Substitutions in a nanobody against an Aquabacterium DUF4936 family protein

The target is a DUF4936 family protein from Aquabacterium: MRSLYVYYKVEPAQADALREAVYRWHQGLRNDMPGLVAALHQRADTAVPGPLTWMETYHFNGHPSAQAWAAFEQLLEAQAAGLPPGILGPRHVERFDRLHAARNHD

The starting nanobody, numbered sequentially rather than by an antibody scheme, is: EVQLLESGGGEVQPGGSLRLSCAASGFTFSSYIMSWYRQAPGKQREWVSTITSGGFTAYAESVKGRFTISRDNAKNTLYLQMSSLRAEDTAVYYCARLTFTGSGGWYYLDPVWGQGTLVTVKP

A model of the two together, with the target as the first chain:
Amino acid sequence: MRSLYVYYKVEPAQADALREAVYRWHQGLRNDMPGLVAALHQRADTAVPGPLTWMETYHFNGHPSAQAWAAFEQLLEAQAAGLPPGILGPRHVERFDRLHAARNHD
Amino acid sequence: EVQLLESGGGEVQPGGSLRLSCAASGFTFSSYIMSWYRQAPGKQREWVSTITSGGFTAYAESVKGRFTISRDNAKNTLYLQMSSLRAEDTAVYYCARLTFTGSGGWYYLDPVWGQGTLVTVKP
Repeated sequence: MRSLYVYYKVEPAQADALREAVYRWHQGLRNDMPGLVAALHQRADTAVPGPLTWMETYHFNGHPSAQAWAAFEQLLEAQAAGLPPGILGPRHVERFDRLHAARNHD
Repeated sequence: EVQLLESGGGEVQPGGSLRLSCAASGFTFSSYIMSWYRQAPGKQREWVSTITSGGFTAYAESVKGRFTISRDNAKNTLYLQMSSLRAEDTAVYYCARLTFTGSGGWYYLDPVWGQGTLVTVKP
């Protein structure tokens, strides 16, 4: 299973508007790509005062074809261009392949 | 029936501009991801640009800064404004509606293609 992680620093004064924009964009992505799991996280141990650190996480329930994965990454690039202000510094994108997961009953 | 009809192709000199249009019918245009692809002679079809249902855009590196994708949801029309055209931009350009389908635990890209419009940039 491939996962994609996108993380960046966020200006606290703009965080609420930015969070809402990411939420609406995630709803649109899930409508467009069945099986996509998208979430937004905030780093829990951020020093105060200071910028927030957010991480977007993405994976599919199932196996995307190479063309489906490429189209997904193209859509993520589109999001970066359309977000409202609030991101400080670079937006990092990292790809991981799962080596194993703890067994569940399913 | 879903239909996509491209127009606006033609011959142009290097450095010139063209605007491609894609008229869509048979589906709720505003709800779908739309894309442009192109296929040069002897090559595989390649991605050019995508616009989401929410209006966010992405571009292949080879066309960034020269091409602009847009949509008019009231007219069910997708556009590609091309400028600073080069000989390597010569291709048949295809409008595509992108959908994803699941089967057997897999998710596939399942585009609906238009018929294509030829863009020729003279060397």

All structures and binding outcomes here are computed predictions, not measurements.

The first mutant is Y107→T, in the binder's CDR3. The tyrosine rests against target loop residues P34, G35 and G62, and its backbone hydrogen-bonds to those of H63 and S65. According to the prediction, this mutant binds far worse than the starting design, which remains the incumbent, the best so far. No reliable bound arrangement emerges. Threonine may offer too little nonpolar surface here.

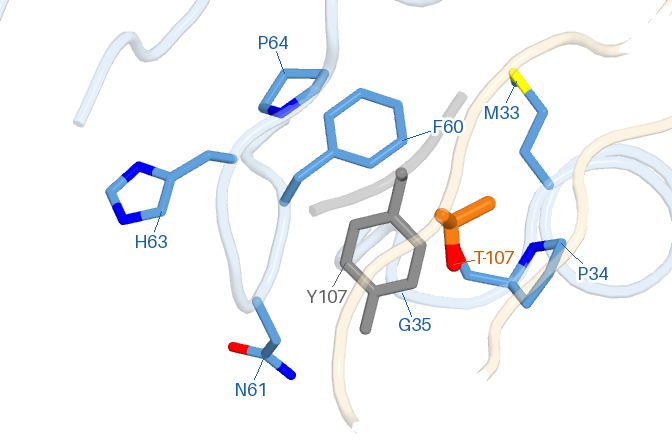
Y107→T laid onto the earlier pose, with the old side chain gray, the new one orange and target residues, including P34, G35 and H63, blue. Throughout, dashed lines are the polar contacts of just the one model drawn; the description keeps to bonds found in a majority of the models.

Y107→A replaces the same ring, beside target P34, G35 and G62, with a methyl group. With it, the binder is predicted to grip far less well. Again the complex is too uncertain to read, but the backbone pairing plausibly needs support from a substantial hydrophobic side chain.

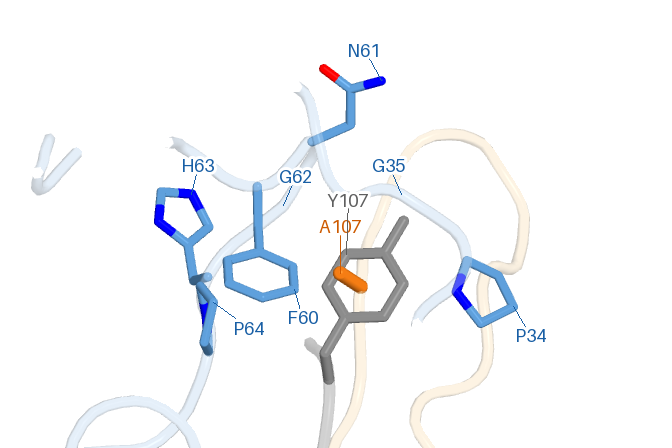
Y107→A near target P34, G35, G62 and H63.

Next door, W106→S replaces a tryptophan lying along target H63, P64 and S65. This leaves an about equally good predicted binder, and the incumbent stays. Serine only grazes H63, so the ring's broad contact apparently contributes little.

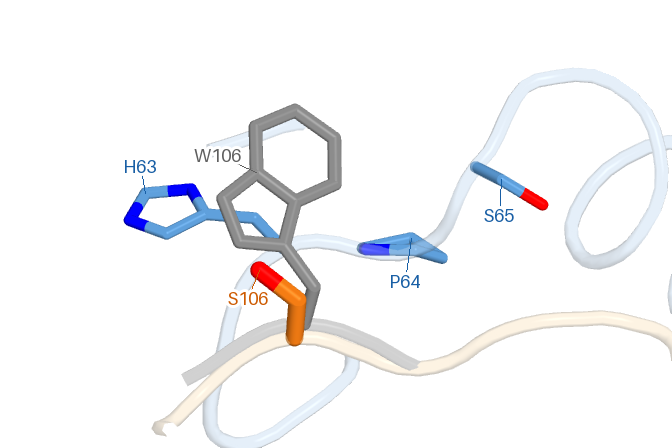
W106→S beside target H63, P64 and S65.

In CDR2, T50→I changes a threonine that just reaches Q74 and L75 on a target helix. The prediction has this mutant binding better, and it becomes the incumbent. Isoleucine sits against both residues, while binder F100 gains target L75 and binder F56 loses target W25. Exchanging a hydroxyl for hydrocarbon probably suits the leucine's greasy surface.

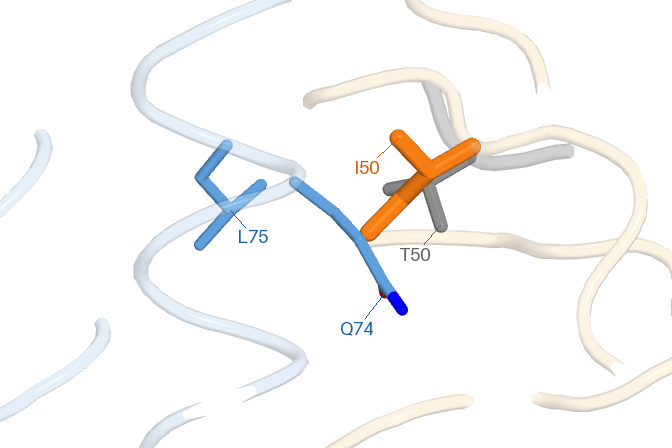
T50→I beside target Q74 and L75.

With I50 carried forward, T52→F alters a CDR2 threonine in faint contact with target W25, L75 and A78. The modelled grip is far worse. Phenylalanine meets target D32, M33 and L75, and binder S53 hydrogen-bonds to D32, but binder I33, I50 and F56 lose target L75, Q74 and A78, respectively. The ring seems to make its contacts by displacing its neighbors from the helix.

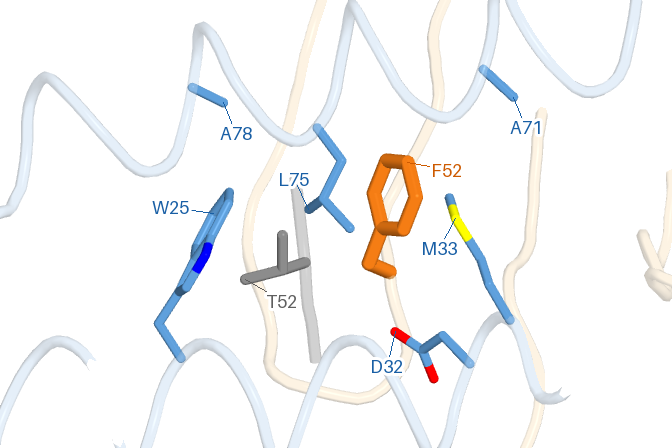
T52→F among target W25, D32, M33, L75 and A78.

I50→V shortens the CDR2 isoleucine that touches target Q74 and L75. The substitution leaves predicted binding about the same, so I50 stays. Valine keeps only Q74, suggesting that nonpolar character matters more here than full reach.

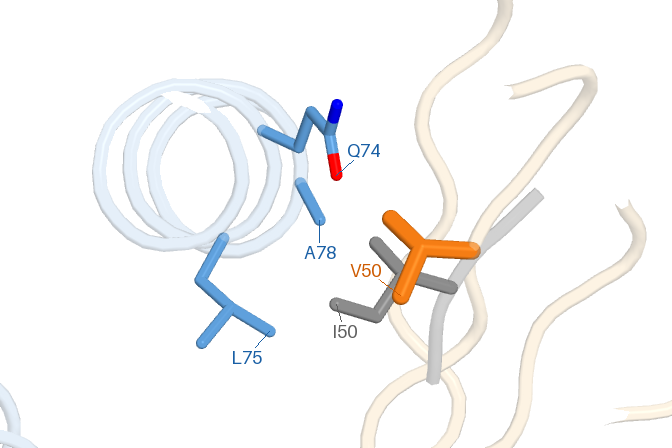
I50→V near target Q74, L75 and A78.

In CDR1, I33→K puts a charge where isoleucine contacts target D32 and L75. This mutant is predicted to bind far worse than the incumbent, and it cannot be placed reliably on the target. Although lysine could in principle pair with D32, burying its charge beside L75 may cost much more.

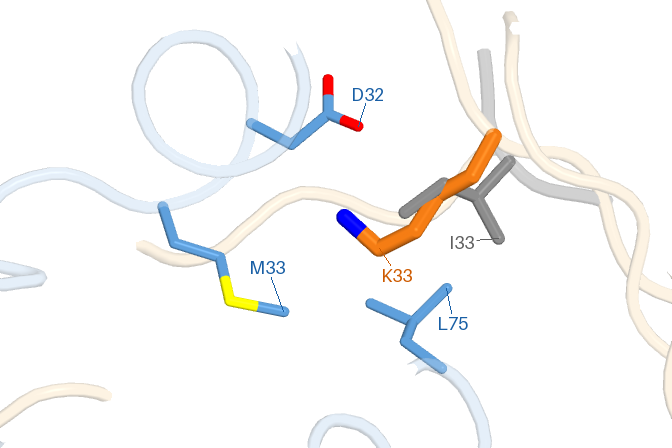
I33→K near target D32, M33 and L75.

F100→Y adds a hydroxyl to the CDR3 ring nestled among target M33, A68, A71 and L75. With it, the computed hold on the target weakens. Tyrosine reaches target F60 and hydrogen-bonds to the backbone of A68 and F72, but gives up A71 and L75. These bonds, even with new CDR2 contacts, probably fail to repay the burial of a polar group in a hydrophobic site.

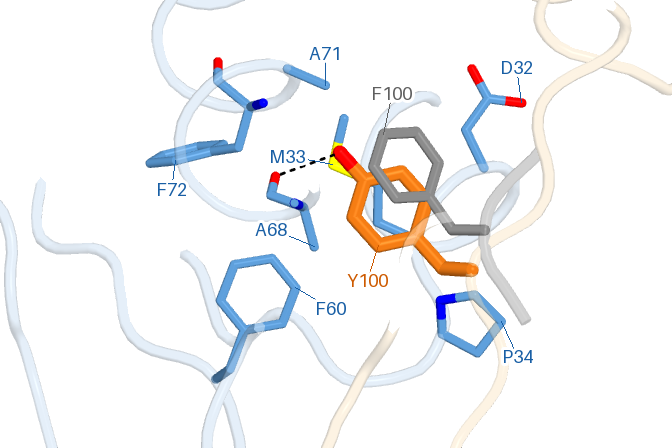
F100→Y among target M33, F60, A68, A71 and F72.

F56→V shrinks a CDR2 side chain that covers A78, Q79 and G82 on the target helix. The result is a weaker predicted binder. Valine retains only A78, and binder F100 loses target L75, although binder T52 and S53 gain contacts. A short, branched side chain may fit this stretch poorly.

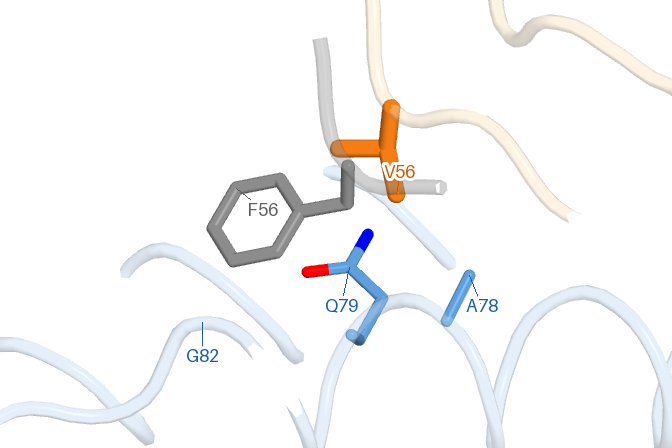
F56→V beside target A78, Q79 and G82.

F56→Q swaps the same ring, over target A78, Q79 and G82, for a flexible amide. According to the prediction, it binds better than the incumbent, so Q56 is carried forward with I50. Glutamine contacts A78, as valine does, so contacts alone do not explain the gain. Perhaps a long polar side chain suits a partly exposed position.

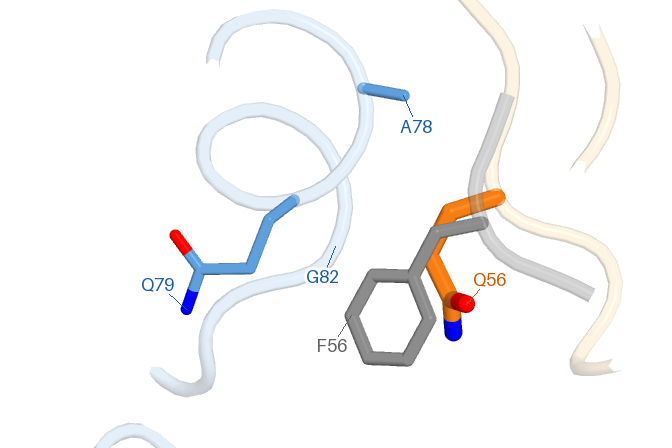
F56→Q beside target A78, Q79 and G82.

Y107→I returns to CDR3, where the incumbent's tyrosine touches target P34, G35, F60, N61 and G62 and hydrogen-bonds to the N61 backbone. With isoleucine, the binder is expected to grip better, and I107 joins I50 and Q56 in the incumbent. It loses target G35 and N61 but lies against P34, F60, G62, H63 and P64, preserving the backbone bonds to H63 and S65. Set beside threonine and alanine, this suggests that the site needs hydrophobic bulk, which need not be aromatic.

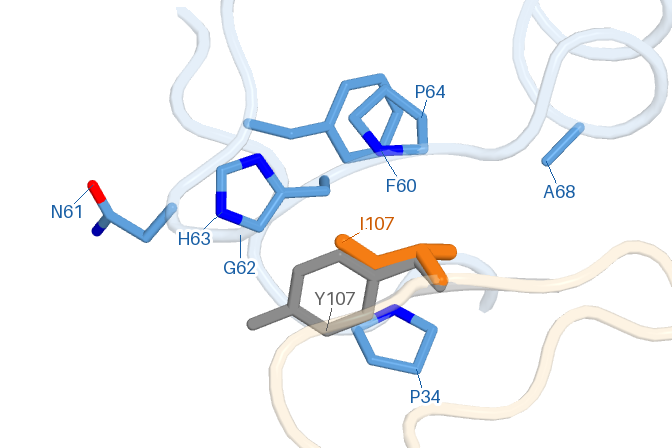
Y107→I among target P34, F60, G62, H63 and P64.

Y108→L changes the next CDR3 residue, which only skims target S65 and A68. It leaves the binder about as good in the prediction and is not kept. Leucine makes the same glancing contacts, while binder F100 trades target L75 for F72. Position 108 probably bears little load.

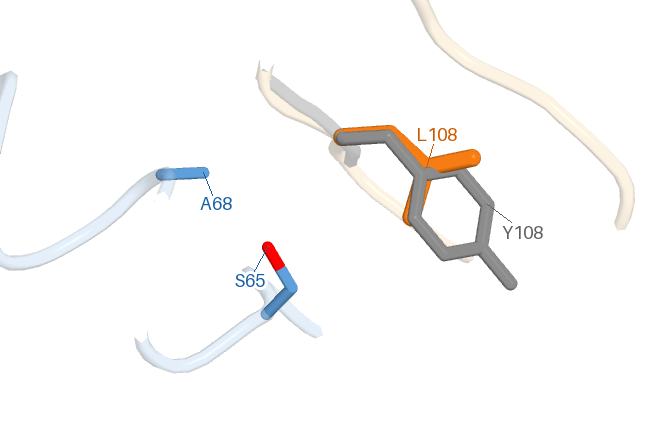
Y108→L near target S65 and A68.

I33→V trims the CDR1 isoleucine, which now leans on target L75. The mutant is predicted to bind much like the incumbent, and I33 stays. Valine still reaches L75, so a smaller hydrophobic residue seems sufficient where lysine is not tolerated.

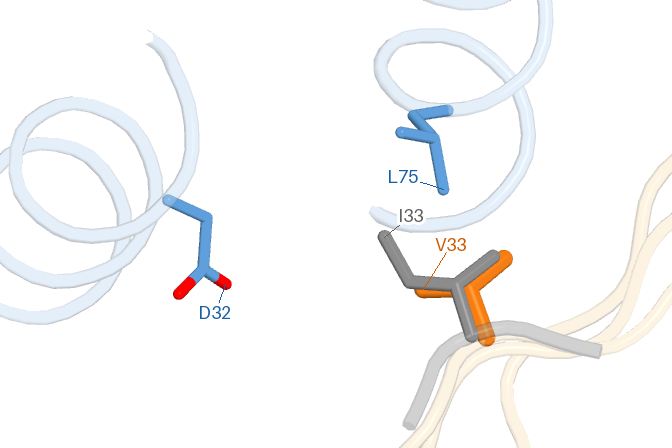
I33→V near target D32 and L75.

In the framework, A58→N enlarges an alanine that sits against target E77 and A78. The modelled grip is about the same, and A58 is retained. Asparagine keeps both contacts and adds hydrogen bonds to target E77 and the Q74 backbone. These may merely replace bonds that the same groups would make with water.

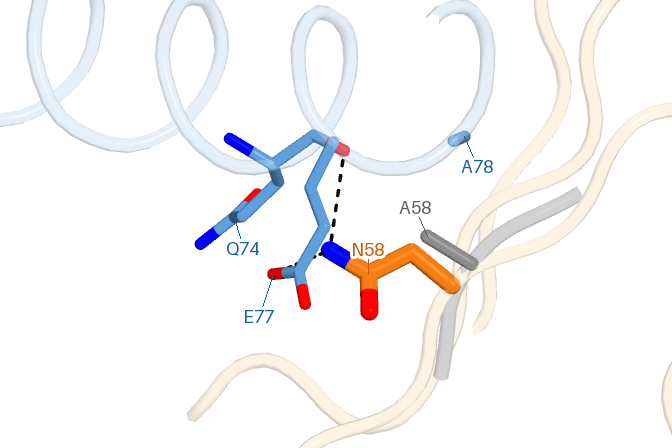
A58→N beside target Q74, E77 and A78.

W106→D places an acid where the CDR3 tryptophan spans target H63, P64 and S65. This makes for a weaker binder in the prediction. Aspartate just brushes H63, as serine does without penalty in an earlier background, so the likelier cause is the charge rather than the missing ring.

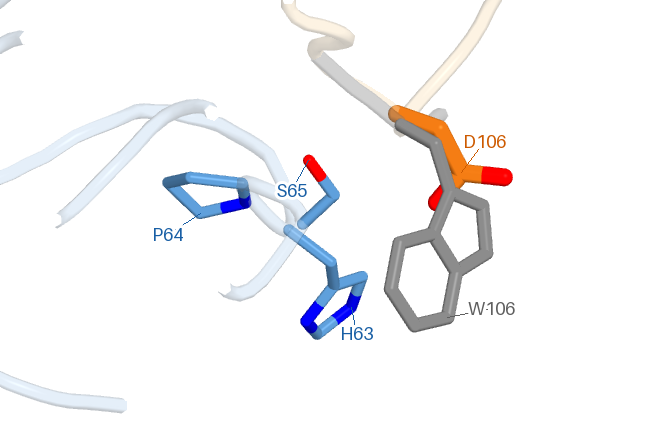
W106→D beside target H63, P64 and S65.

L109→P replaces a CDR3 leucine that meets target helix residues Q67, A68 and A71. The mutant is computed to bind worse than the incumbent. Proline keeps Q67 and A68 but misses A71, and contacts shift in CDR2 as well. Its shorter reach and constrained backbone could both contribute.

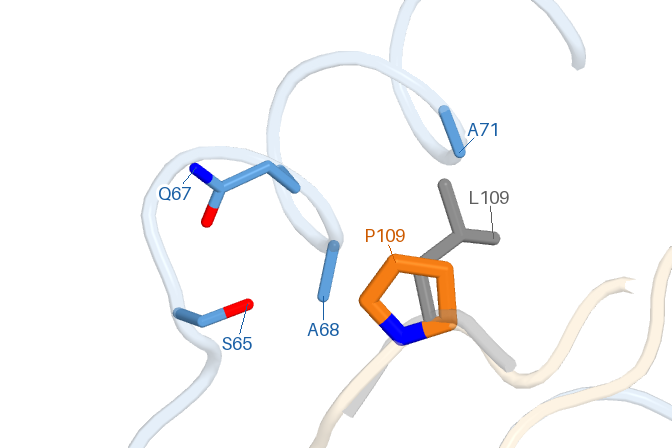
L109→P near target S65, Q67, A68 and A71.

The best design of the series is T50→I + F56→Q + Y107→I, predicted to bind far better than the start, with a confidently modelled interface. Its sequence is: EVQLLESGGGEVQPGGSLRLSCAASGFTFSSYIMSWYRQAPGKQREWVSIITSGGQTAYAESVKGRFTISRDNAKNTLYLQMSSLRAEDTAVYYCARLTFTGSGGWIYLDPVWGQGTLVTVKP

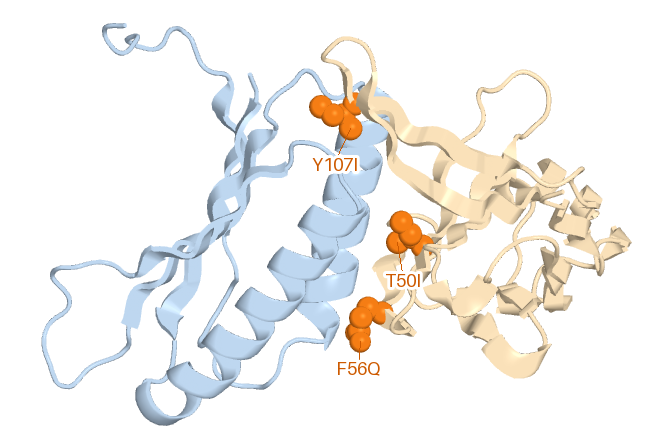
The whole final complex, with the target pale blue, the binder pale orange and the side chains of T50→I + F56→Q + Y107→I as orange spheres.

Against this target, the predictions favor a binder that covers the helical surface around A68, A71 and L75 with nonpolar side chains: isoleucine or valine at binder positions 33 and 50, phenylalanine at 100 and leucine at 109. Near target A78, glutamine at binder position 56 ranks above phenylalanine, and valine below it. Binder W47 hydrogen-bonds to target Q74 and binder K64 forms a salt bridge with target E77, though no mutant tests either. At the target's loops, the favored binder pairs its G105 backbone with target H63 and its position 107 backbone with H63 and S65. That position needs a sizable hydrophobic side chain, with isoleucine the best of those tried.

Binder positions 58 and 108 accept the alternatives tested, and 106 accepts serine. The predictions disfavor a small residue at 107, a bulky ring at 52, lysine at 33, aspartate at 106, a hydroxyl on the ring at 100 and proline at 109. They reward well-fitted nonpolar contact more readily than added hydrogen bonds.